Mutations in a nanobody directed at the Mu-like prophage protein gp16

The target was the Mu-like prophage protein gp16 from Burkholderiales, and the sequence used may represent only one domain of it. The binder was a nanobody of 121 residues, and both chains were numbered sequentially from their first residue.

Target sequence: MSKLARDHRNTDLAKIHLAKKQLNMSDDDYRAMLWTQGRVHSAKDLDFAGRRAVMDYLTKTAGFKSAPAKPSSKPTARPKRPTPAPDALPLVRRIRAQLISLERKPDEYADGVAKQMLGTDAPQFFEWCHPRDLYKISQALGVEQQRKGAPQL

Starting nanobody: QVQLVESGGGSVQAGGSLRLSCAASGVTSRIINMGWFRQAPGKQREFVAAIEWSGGNTYYADSVKGRFTITRDNAKNTMYLQMDSLKPEDTAVYYCNAYYYDSDYYRKNYWGQGTQVTVSS

Modelled complex:
Amino acid sequence: MSKLARDHRNTDLAKIHLAKKQLNMSDDDYRAMLWTQGRVHSAKDLDFAGRRAVMDYLTKTAGFKSAPAKPSSKPTARPKRPTPAPDALPLVRRIRAQLISLERKPDEYADGVAKQMLGTDAPQFFEWCHPRDLYKISQALGVEQQRKGAPQL
Amino acid sequence: QVQLVESGGGSVQAGGSLRLSCAASGVTSRIINMGWFRQAPGKQREFVAAIEWSGGNTYYADSVKGRFTITRDNAKNTMYLQMDSLKPEDTAVYYCNAYYYDSDYYRKNYWGQGTQVTVSS
């Protein structure tokens, strides 16, 4: 095996990882993309052809750094959502999973739950809530999951 | 506590531009984000744009994306909304908003008094 093949692999994986971060892809969207384009569950398992297919998708379809940002559609766009603070992240992840379990409700559904609970004190995006309020949002979604027989997390 | 002072509203013809300002004073280190909301007569208050105070990430309602730009000047503790290509449906009272810690345990919204923007055809 030549050292050149190893160098291309590492460079390609670094670009793919950068693209995930730059495009703010969720882990679920990222794994779906890896399966669709490269037939793997992890980027480390991509072969040369797979890495090319993923990079072509990221640059030509998802808009990774090939041009100044246009207000362009992404094929499977998710709306831009805030990154939660570290102390809020576990609860935000739980809430997002609960939304999926509730027939894949959009993130805006959780914004609505926050607004119903907090009124005019609710932030625009639920991800900005204090962890104690995120816990209450998760509890409300858990009650809804039970009433509909949806999978619990 | 944070005090919010809005300025820059007014009347303009469709296709024109306005720039709104919101100056924050007080304990600005407790601000998490700032934003703009608007309310037309007989309608519910709706989100327009927001900016994270420390990271600078911006968020826009679909109805204004590409036409409005939110920015901040940390030295002046001031947020701006540049409104270009204005349409009559942009006519509303625009409210400045700051989401911040009211105390060590709570986050809440603080609102300005509002400034009228009127866009005529």

In the modelled complex, the nanobody sat over a site built around Trp128 of the target. The helical residues Trp128, Pro131 and Arg132 lay beside loop residues from Lys80 to Thr83, from Thr120 to Phe125, and at Cys129 and His130. From the nanobody, Asn33 in CDR1, Glu52 and Tyr59 in CDR2 and Tyr99 in CDR3 all packed against Trp128, and Glu52 also hydrogen-bonded to it. Tyr59 reached further, to Lys80, Pro82 and Phe125, while framework Phe47 covered Gln124 and Phe125. Thr58 offered a backbone hydrogen bond to Lys80. In CDR3, the side chain of Arg107 hydrogen-bonded to the backbone of Trp128 and lay against Cys129 and His130, and the side chain of Asn109 bonded to the backbone of Thr120 and Ala122. Both the structures and the outcomes below were computed: a structure prediction model's interface score, not a laboratory assay, decided how each candidate compared, and whether any of these designs binds is unknown.

The first candidate carried two CDR3 mutations, Y99I and R107Q. Its predicted affinity was lower than that of the starting design, which remained the best design so far. Tyr99 had packed on the target's Pro123 and Trp128, and Arg107 had held the backbone of Trp128. The model did not place the new complex with confidence, so the contacts of Ile99 and Gln107 could not be read. The loss of an aromatic ring and of a long charged side chain may both have contributed, but the pair was not separated here.

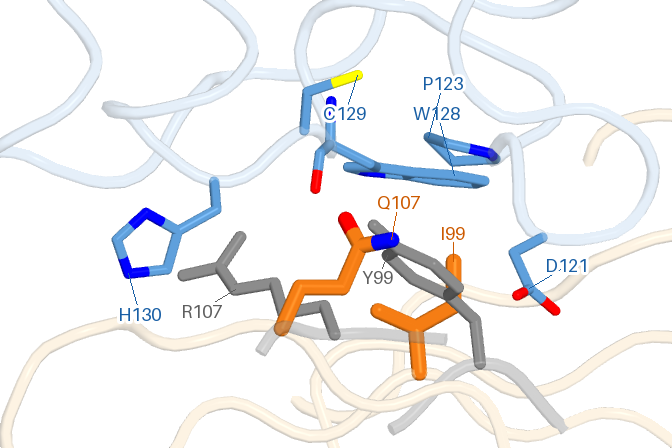
Close-up of Y99I and R107Q, with the old side chains in gray, the new ones in orange and target residues Asp121, Pro123, Trp128, Cys129 and His130 in blue. Dashes in these pictures mark polar contacts in a single prediction; the text counts only contacts that most of the models share.

The next candidate carried Y106W, also in CDR3. This mutation was predicted to strengthen binding, and the design with Trp106 became the best design so far. Tyr106 had only grazed the target's Arg132, whereas Trp106 packed against it. The pose also shifted, bringing framework Phe37 onto Gln124 and Asn109 onto Asp121. The larger aromatic surface of tryptophan probably helped, although the shift makes its own share uncertain.

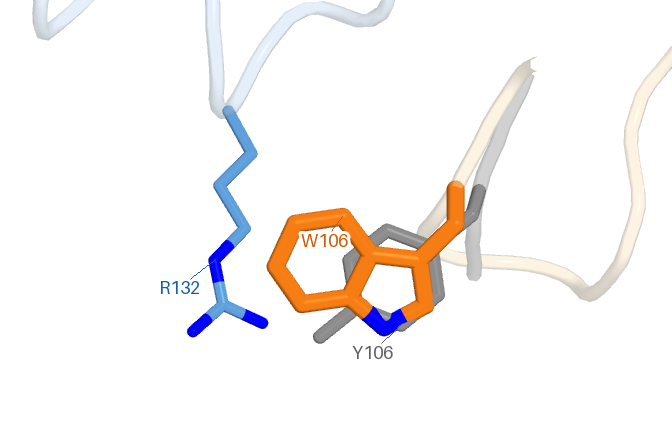
Close-up of Y106W, with target residue Arg132.

N33I in CDR1 and R107V in CDR3 were then introduced together. The candidate was far inferior by the score, and the best design so far was kept. Asn33 had packed on Trp128, while Arg107 had hydrogen-bonded to the backbone of Trp128 and touched His130. No reliable arrangement was predicted for the mutant. Both mutations replaced a polar side chain with a purely hydrophobic one, and valine cannot form the side-chain hydrogen bond that Arg107 had made, which may explain part of the drop. The share due to Ile33 remains unknown.

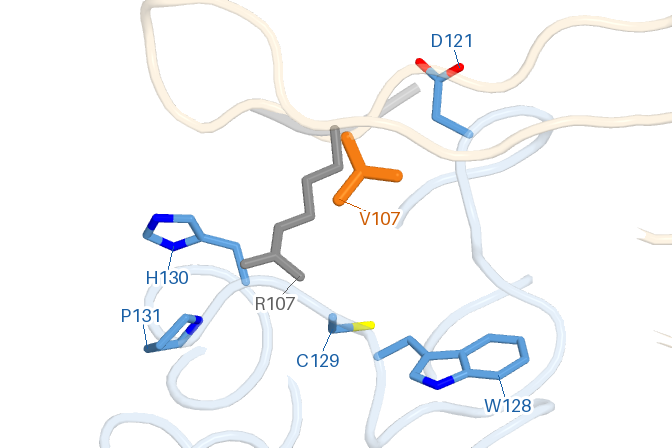
Close-up of R107V, with the variant laid onto the earlier design's pose and target residues Asp121, Trp128, Cys129, His130 and Pro131.

Another candidate combined W53T in CDR2 with Y101S in CDR3. By the score it was superior, and both mutations were carried forward alongside Trp106. Neither position had a steady contact with the target before or after the change. The model even lost two contacts elsewhere, that of Trp106 with Arg132 and that of Asn109 with Asp121. The contacts therefore do not explain the gain, nor do they show which of the two mutations mattered.

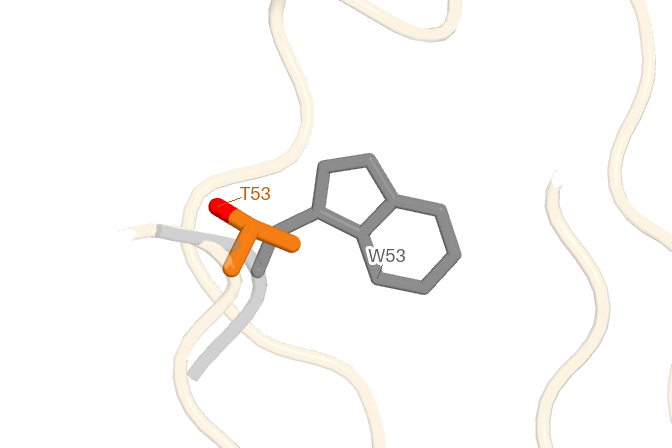
Close-up of W53T, where no target residue is close enough to be drawn.

Y99V and N109T, both in CDR3, were tested as a pair. The modelled interaction became much weaker, so neither mutation was retained. Tyr99 had lain against Pro123 and Trp128, and the Asn109 side chain had hydrogen-bonded to the backbone of Thr120 and Ala122. The predicted pose was too uncertain to show what replaced these contacts. Valine is smaller than tyrosine and has no aromatic ring, a plausible source of some of the loss, but the effect of Thr109 cannot be told apart from it.

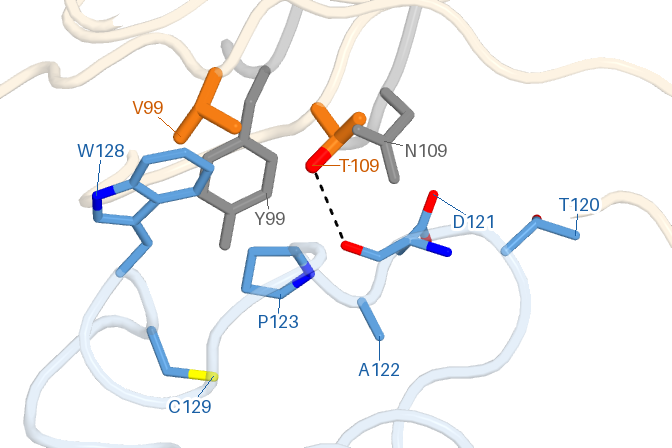
Close-up of Y99V and N109T, with target residues Thr120, Asp121, Ala122, Pro123, Trp128 and Cys129.

In CDR2, E52Y was tested alone. It was predicted to destabilize the complex strongly, and Glu52 stayed in the best design so far. Glu52 had both hydrogen-bonded to Trp128 and packed on it. For Tyr52 the model gave no trustworthy pose. Because the mutation stood alone, the loss can be assigned to it; the likely reason is that tyrosine lacks the compact, negatively charged group of glutamate.

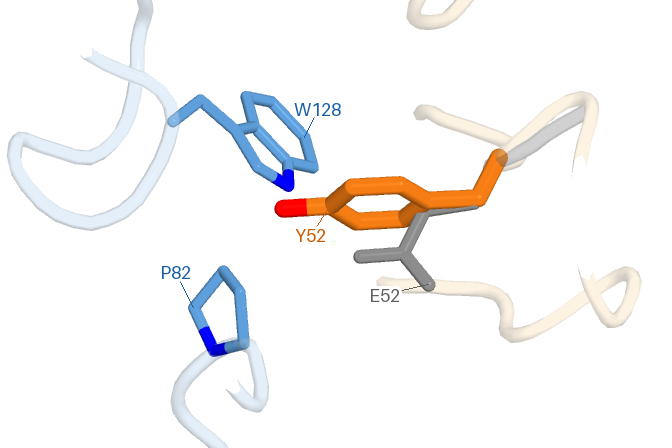
Close-up of E52Y, with the variant laid onto the earlier design's pose and target residues Pro82 and Trp128.

The mutation W106Y restored the original tyrosine at this CDR3 position. Predicted affinity was essentially unchanged, and the best design so far kept Trp106. In that design Trp106 no longer had a steady contact with the target, and Tyr106 had none either. With nothing held by either ring, a neutral result is unsurprising.

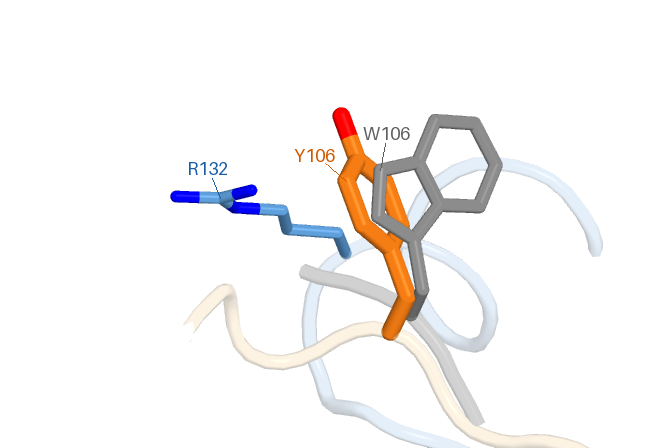
Close-up of W106Y, with the old binder laid onto the new pose and target residue Arg132.

N57D in CDR2 was paired with N109K in CDR3. The candidate was predicted to bind more weakly and was set aside. Residue 57 only brushed Lys80, as asparagine or as aspartate. At position 109 the contacts were rearranged: the lysine side chain kept a hydrogen bond to the backbone of Ala122, but the one to Thr120 was gone. Lys109 instead packed on Asp121 and Pro123 and formed a backbone hydrogen bond to Asp121. The longer lysine apparently did not make up for the lost bond, though a contribution from Asp57 cannot be excluded.

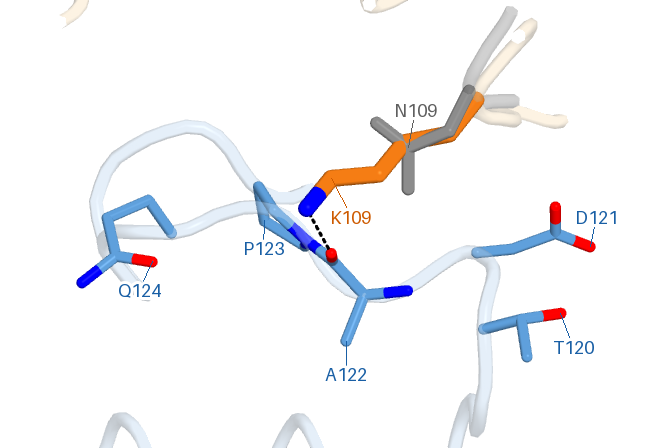
Close-up of N109K, with target residues Thr120, Asp121, Ala122, Pro123 and Gln124.

R107S was examined as a single CDR3 mutation. Its predicted affinity was lower, and Arg107 was retained. The arginine had hydrogen-bonded to the backbone of Trp128 and packed on Cys129 and His130; Ser107 made only slight contact with Asp121. The pose shifted and Tyr59 gained packing on Arg81, which did not compensate. Serine is probably too short to replace what arginine had supplied.

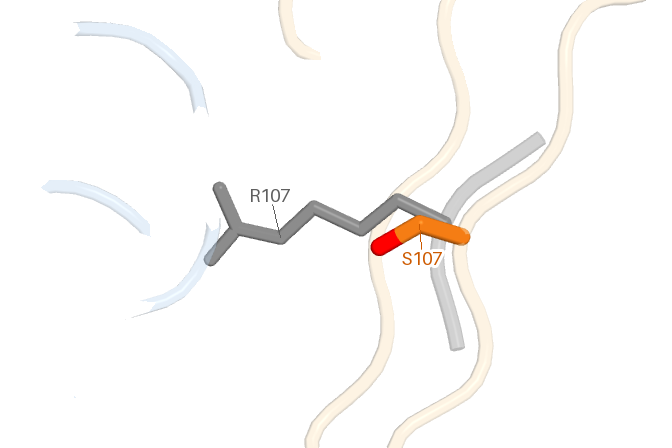
Close-up of R107S, with the old binder laid onto the new pose and no target residue close enough to be drawn.

Y59R altered the broadest contact in CDR2. The modelled interaction became far weaker, and Tyr59 remained. The tyrosine had packed on Lys80, Pro82, Phe125 and Trp128. Arg59 still packed on Pro82 and Phe125, added Arg81, and bonded through its side chain to the backbone of Lys80 and Arg81, but it lost Trp128. The pose moved, and the backbone hydrogen bond from Thr58 to Lys80 disappeared. A positive charge next to the target's own Lys80 and Arg81 was probably unfavorable.

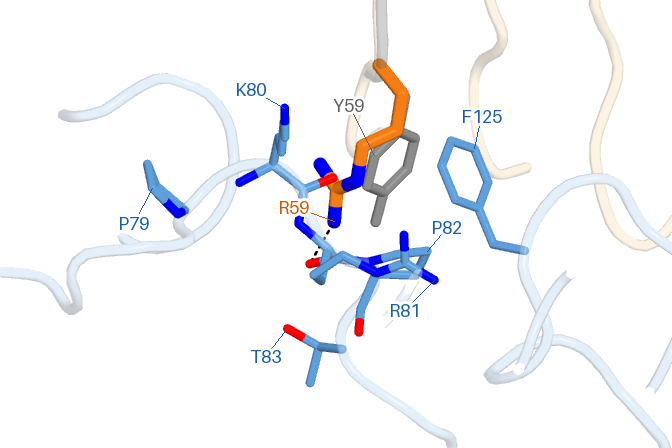
Close-up of Y59R, with the old binder laid onto the new pose and target residues Pro79, Lys80, Arg81, Pro82, Thr83 and Phe125.

K108R exchanged one basic CDR3 residue for another. The score was about level with that of the best design so far, which was left unaltered. Lys108 had packed on the target's Asp121, and Arg108 did the same. Both side chains are long and positively charged, which suits an acidic neighbor and may account for the unchanged result.

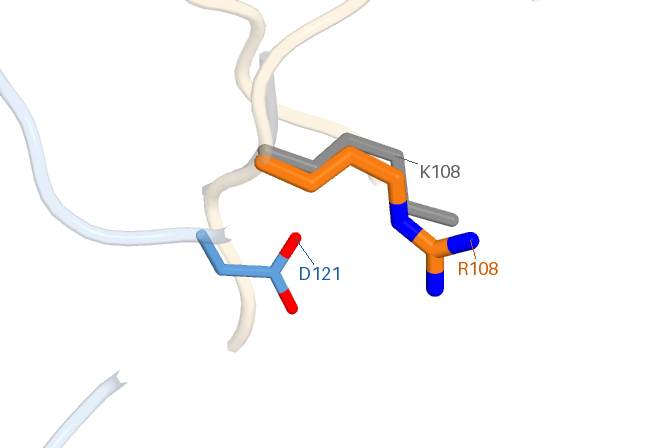
Close-up of K108R, with target residue Asp121.

T58Q in CDR2 and Y105F in CDR3 were combined in the following candidate. Neither a clear gain nor a clear loss in affinity was predicted, and the best design so far stood. Residue 58 kept its hydrogen bond to Lys80, which comes from the nanobody's backbone and so survived the change of side chain. Phe105 packed on Arg132 as Tyr105 had done, suggesting that the ring mattered more there than the hydroxyl group.

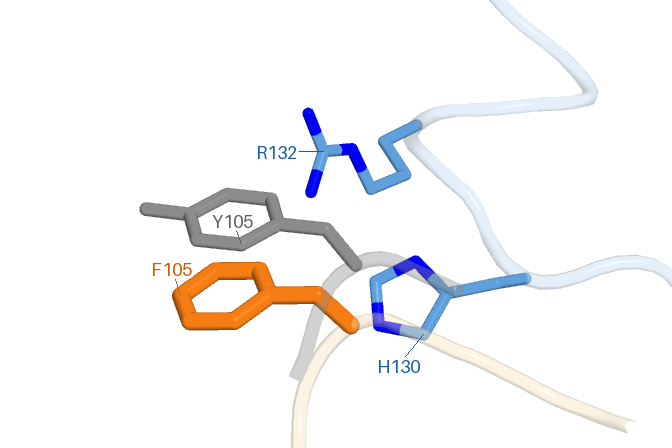
Close-up of Y105F, with target residues His130 and Arg132.

Y99K was tested together with K108R, both in CDR3. The pair was predicted to weaken binding greatly, and neither mutation was kept. Tyr99 had packed on Pro123 and Trp128, and Lys108 on Asp121, but the mutant's contacts could not be read from an uncertain pose. K108R alone had been neutral, so suspicion falls mainly on Y99K, perhaps because lysine brings no aromatic ring to Trp128.

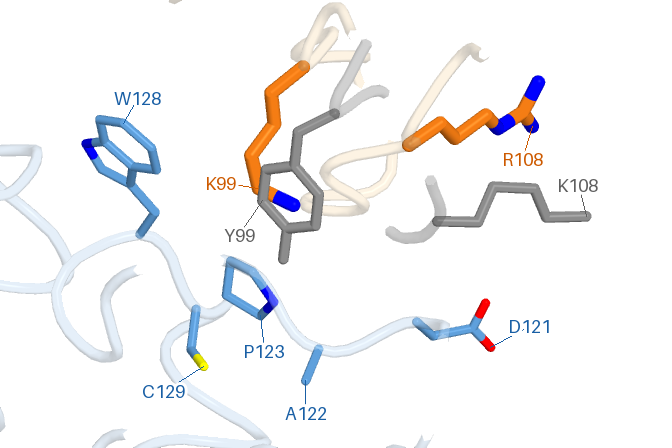
Close-up of Y99K and K108R, with target residues Asp121, Ala122, Pro123, Trp128 and Cys129.

Y100K and W106Y formed another CDR3 pair. The candidate was predicted to stabilize the complex further, and it became the best design so far, with Lys100 and the original Tyr106 carried forward. Neither position had a steady contact with the target before or after. Elsewhere, Ile32 in CDR1 came to pack on Trp128, and Tyr59 on Arg81. W106Y alone had been neutral, so the gain seems to have depended on Y100K, by itself or in combination. How residue 100 acted is not evident from the contacts.

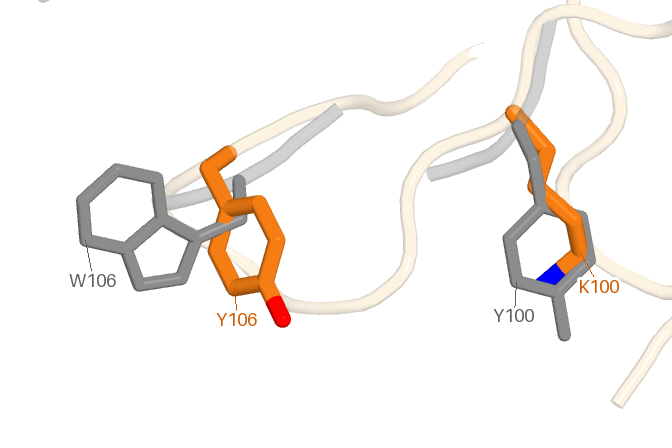
Close-up of Y100K and W106Y, where no target residue is close enough to be drawn.

D104G and R107Y came next, again both in CDR3. This candidate was inferior by the score, and the best design so far was kept. The hydrogen bond from the backbone of residue 104 to His130 persisted with glycine. Tyr107 still packed on Cys129 and His130, but the side-chain hydrogen bond to the backbone of Trp128 was lost, as was the packing of Tyr59 on Arg81. The missing bond is the likeliest reason, though D104G may have added to the effect.

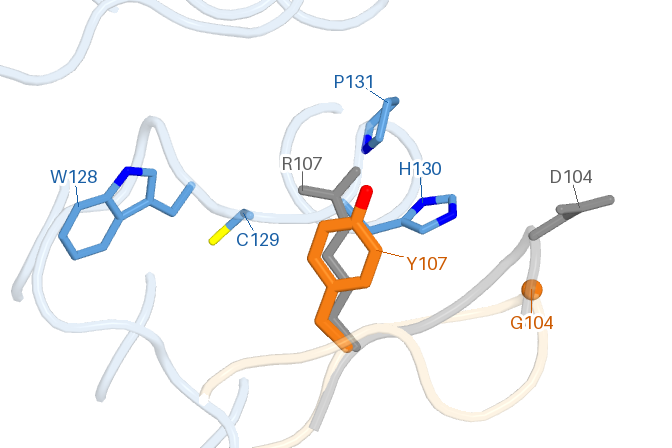
Close-up of D104G and R107Y, with the old binder laid onto the new pose and target residues Trp128, Cys129, His130 and Pro131.

R107K and N109G changed two of the CDR3 residues that bonded to the target's backbone. Predicted affinity was much lower, and both original residues stayed. Lys107 and Gly109 each had only marginal contact with Asp121, so the side-chain bonds to Trp128, Thr120 and Ala122 were all gone. In the shifted pose Lys108 gained a salt bridge with Asp133, but Phe47 lost Phe125, Tyr59 lost Arg81, and the backbone bond from Asp104 to His130 broke. The loss of several polar anchors at once probably outweighed the new salt bridge.

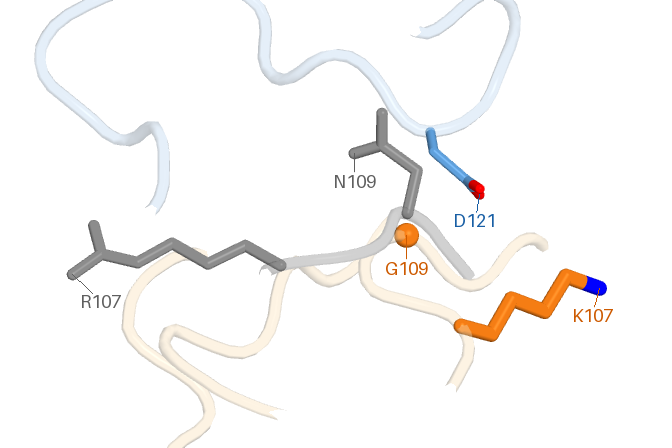
Close-up of R107K and N109G, with the old binder laid onto the new pose and target residue Asp121.

Y106P was combined with R107K. The complex was predicted to be strongly destabilized, and the mutations were not adopted. Pro106 and Lys107 did little more than skim Asp121, and the bond to the backbone of Trp128 was lost again. CDR3 found some substitutes: Ser101 bonded through its side chain to the backbone of His130, Ser103 packed on His130, and Lys108 formed a backbone hydrogen bond to Asp121. The backbone bond from Asp104 to His130 and the packing of Tyr105 on Arg132 were lost. Proline's rigidity may have disturbed the loop, but the two mutations were not separated.

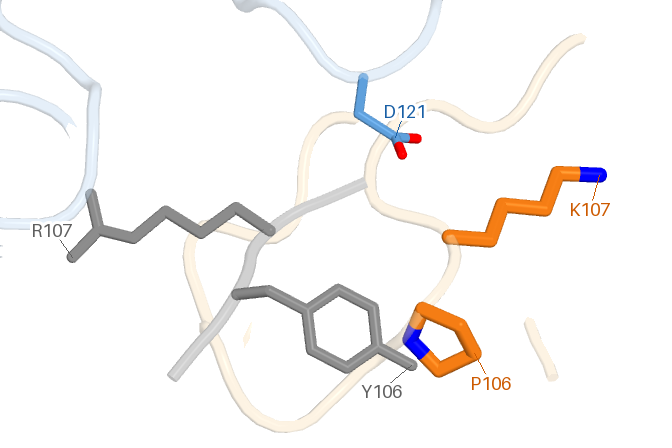
Close-up of Y106P and R107K, with the old binder laid onto the new pose and target residue Asp121.

Y99Q and D104G were also made together. The candidate scored far below the best design so far, which was retained. Gln99 formed a side-chain hydrogen bond to the backbone of Trp128 but lost the packing of Tyr99 on Pro123 and Trp128. Gly104 barely met His130, while Tyr105 took up a backbone hydrogen bond to that residue. Ile32 also came away from Trp128, and Lys108 from Asp121. The new bond of glutamine apparently could not replace an aromatic ring, although D104G may have contributed.

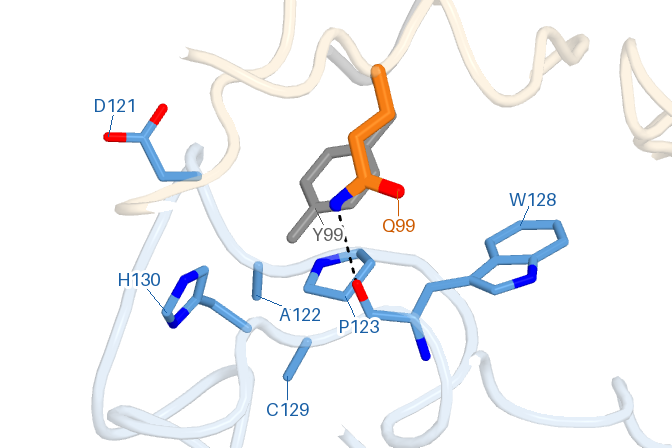
Close-up of Y99Q, with target residues Asp121, Ala122, Pro123, Trp128, Cys129 and His130.

The best design overall was therefore the one with Lys100 and Tyr106. It differed from the starting nanobody by W53T, Y100K and Y101S, since position 106 had returned to tyrosine, and its predicted affinity was far higher than that of the start.

Best nanobody: QVQLVESGGGSVQAGGSLRLSCAASGVTSRIINMGWFRQAPGKQREFVAAIETSGGNTYYADSVKGRFTITRDNAKNTMYLQMDSLKPEDTAVYYCNAYKSDSDYYRKNYWGQGTQVTVSS

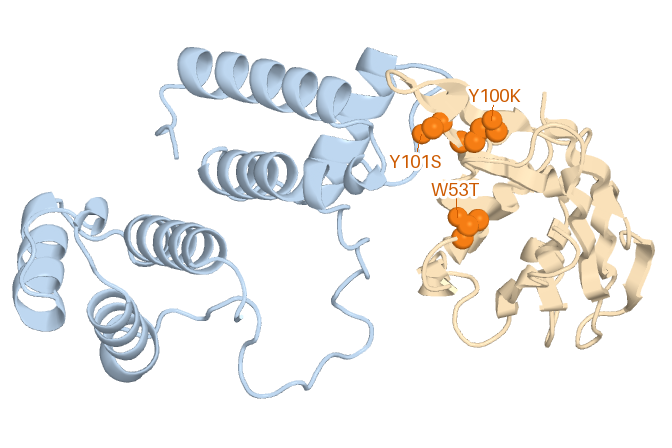
The whole final complex, with the target in pale blue, the binder in pale orange and the side chains that differ from the start as orange spheres.

Taken together, the predictions favored a binder that surrounds Trp128 and grips the loops beside it. Position 99 appeared to need a large aromatic side chain: isoleucine, valine, lysine and glutamine all accompanied losses, though always with a second mutation. Tyrosine was also favored at position 59, where arginine, tested alone beside Lys80 and Arg81, was strongly unfavorable. Position 52 favored glutamate, which bonds to Trp128, over tyrosine. Arginine was the best residue tried at position 107. Serine alone weakened the predicted interaction, and the glutamine, valine, tyrosine and lysine variants, each tested with a partner, also fared worse; wherever the contacts could be read, the bond to the backbone of Trp128 had gone. Asparagine was preferred at position 109 for its bonds to the backbone of Thr120 and Ala122, but threonine, lysine and glycine were never tested there alone. Asn33 is best kept as well, with similar caution, because its only replacement was paired with R107V.

Other positions were more forgiving. Position 108 accepted either long basic residue beside Asp121, position 105 seemed to need only an aromatic ring against Arg132, and position 58 bonded through its backbone whichever side chain it carried. Position 106 took tyrosine or tryptophan, with a preference that depended on the rest of the design, whereas proline appeared only in a much weaker pair. The mutations that separate the best design from the start, at positions 53, 100 and 101, had no steady contact with the target, so their benefit is a prediction without a visible cause. For this target, the predictions favor preserving the aromatic and hydrogen-bonding contacts around Trp128 and looking for improvement at the residues around them.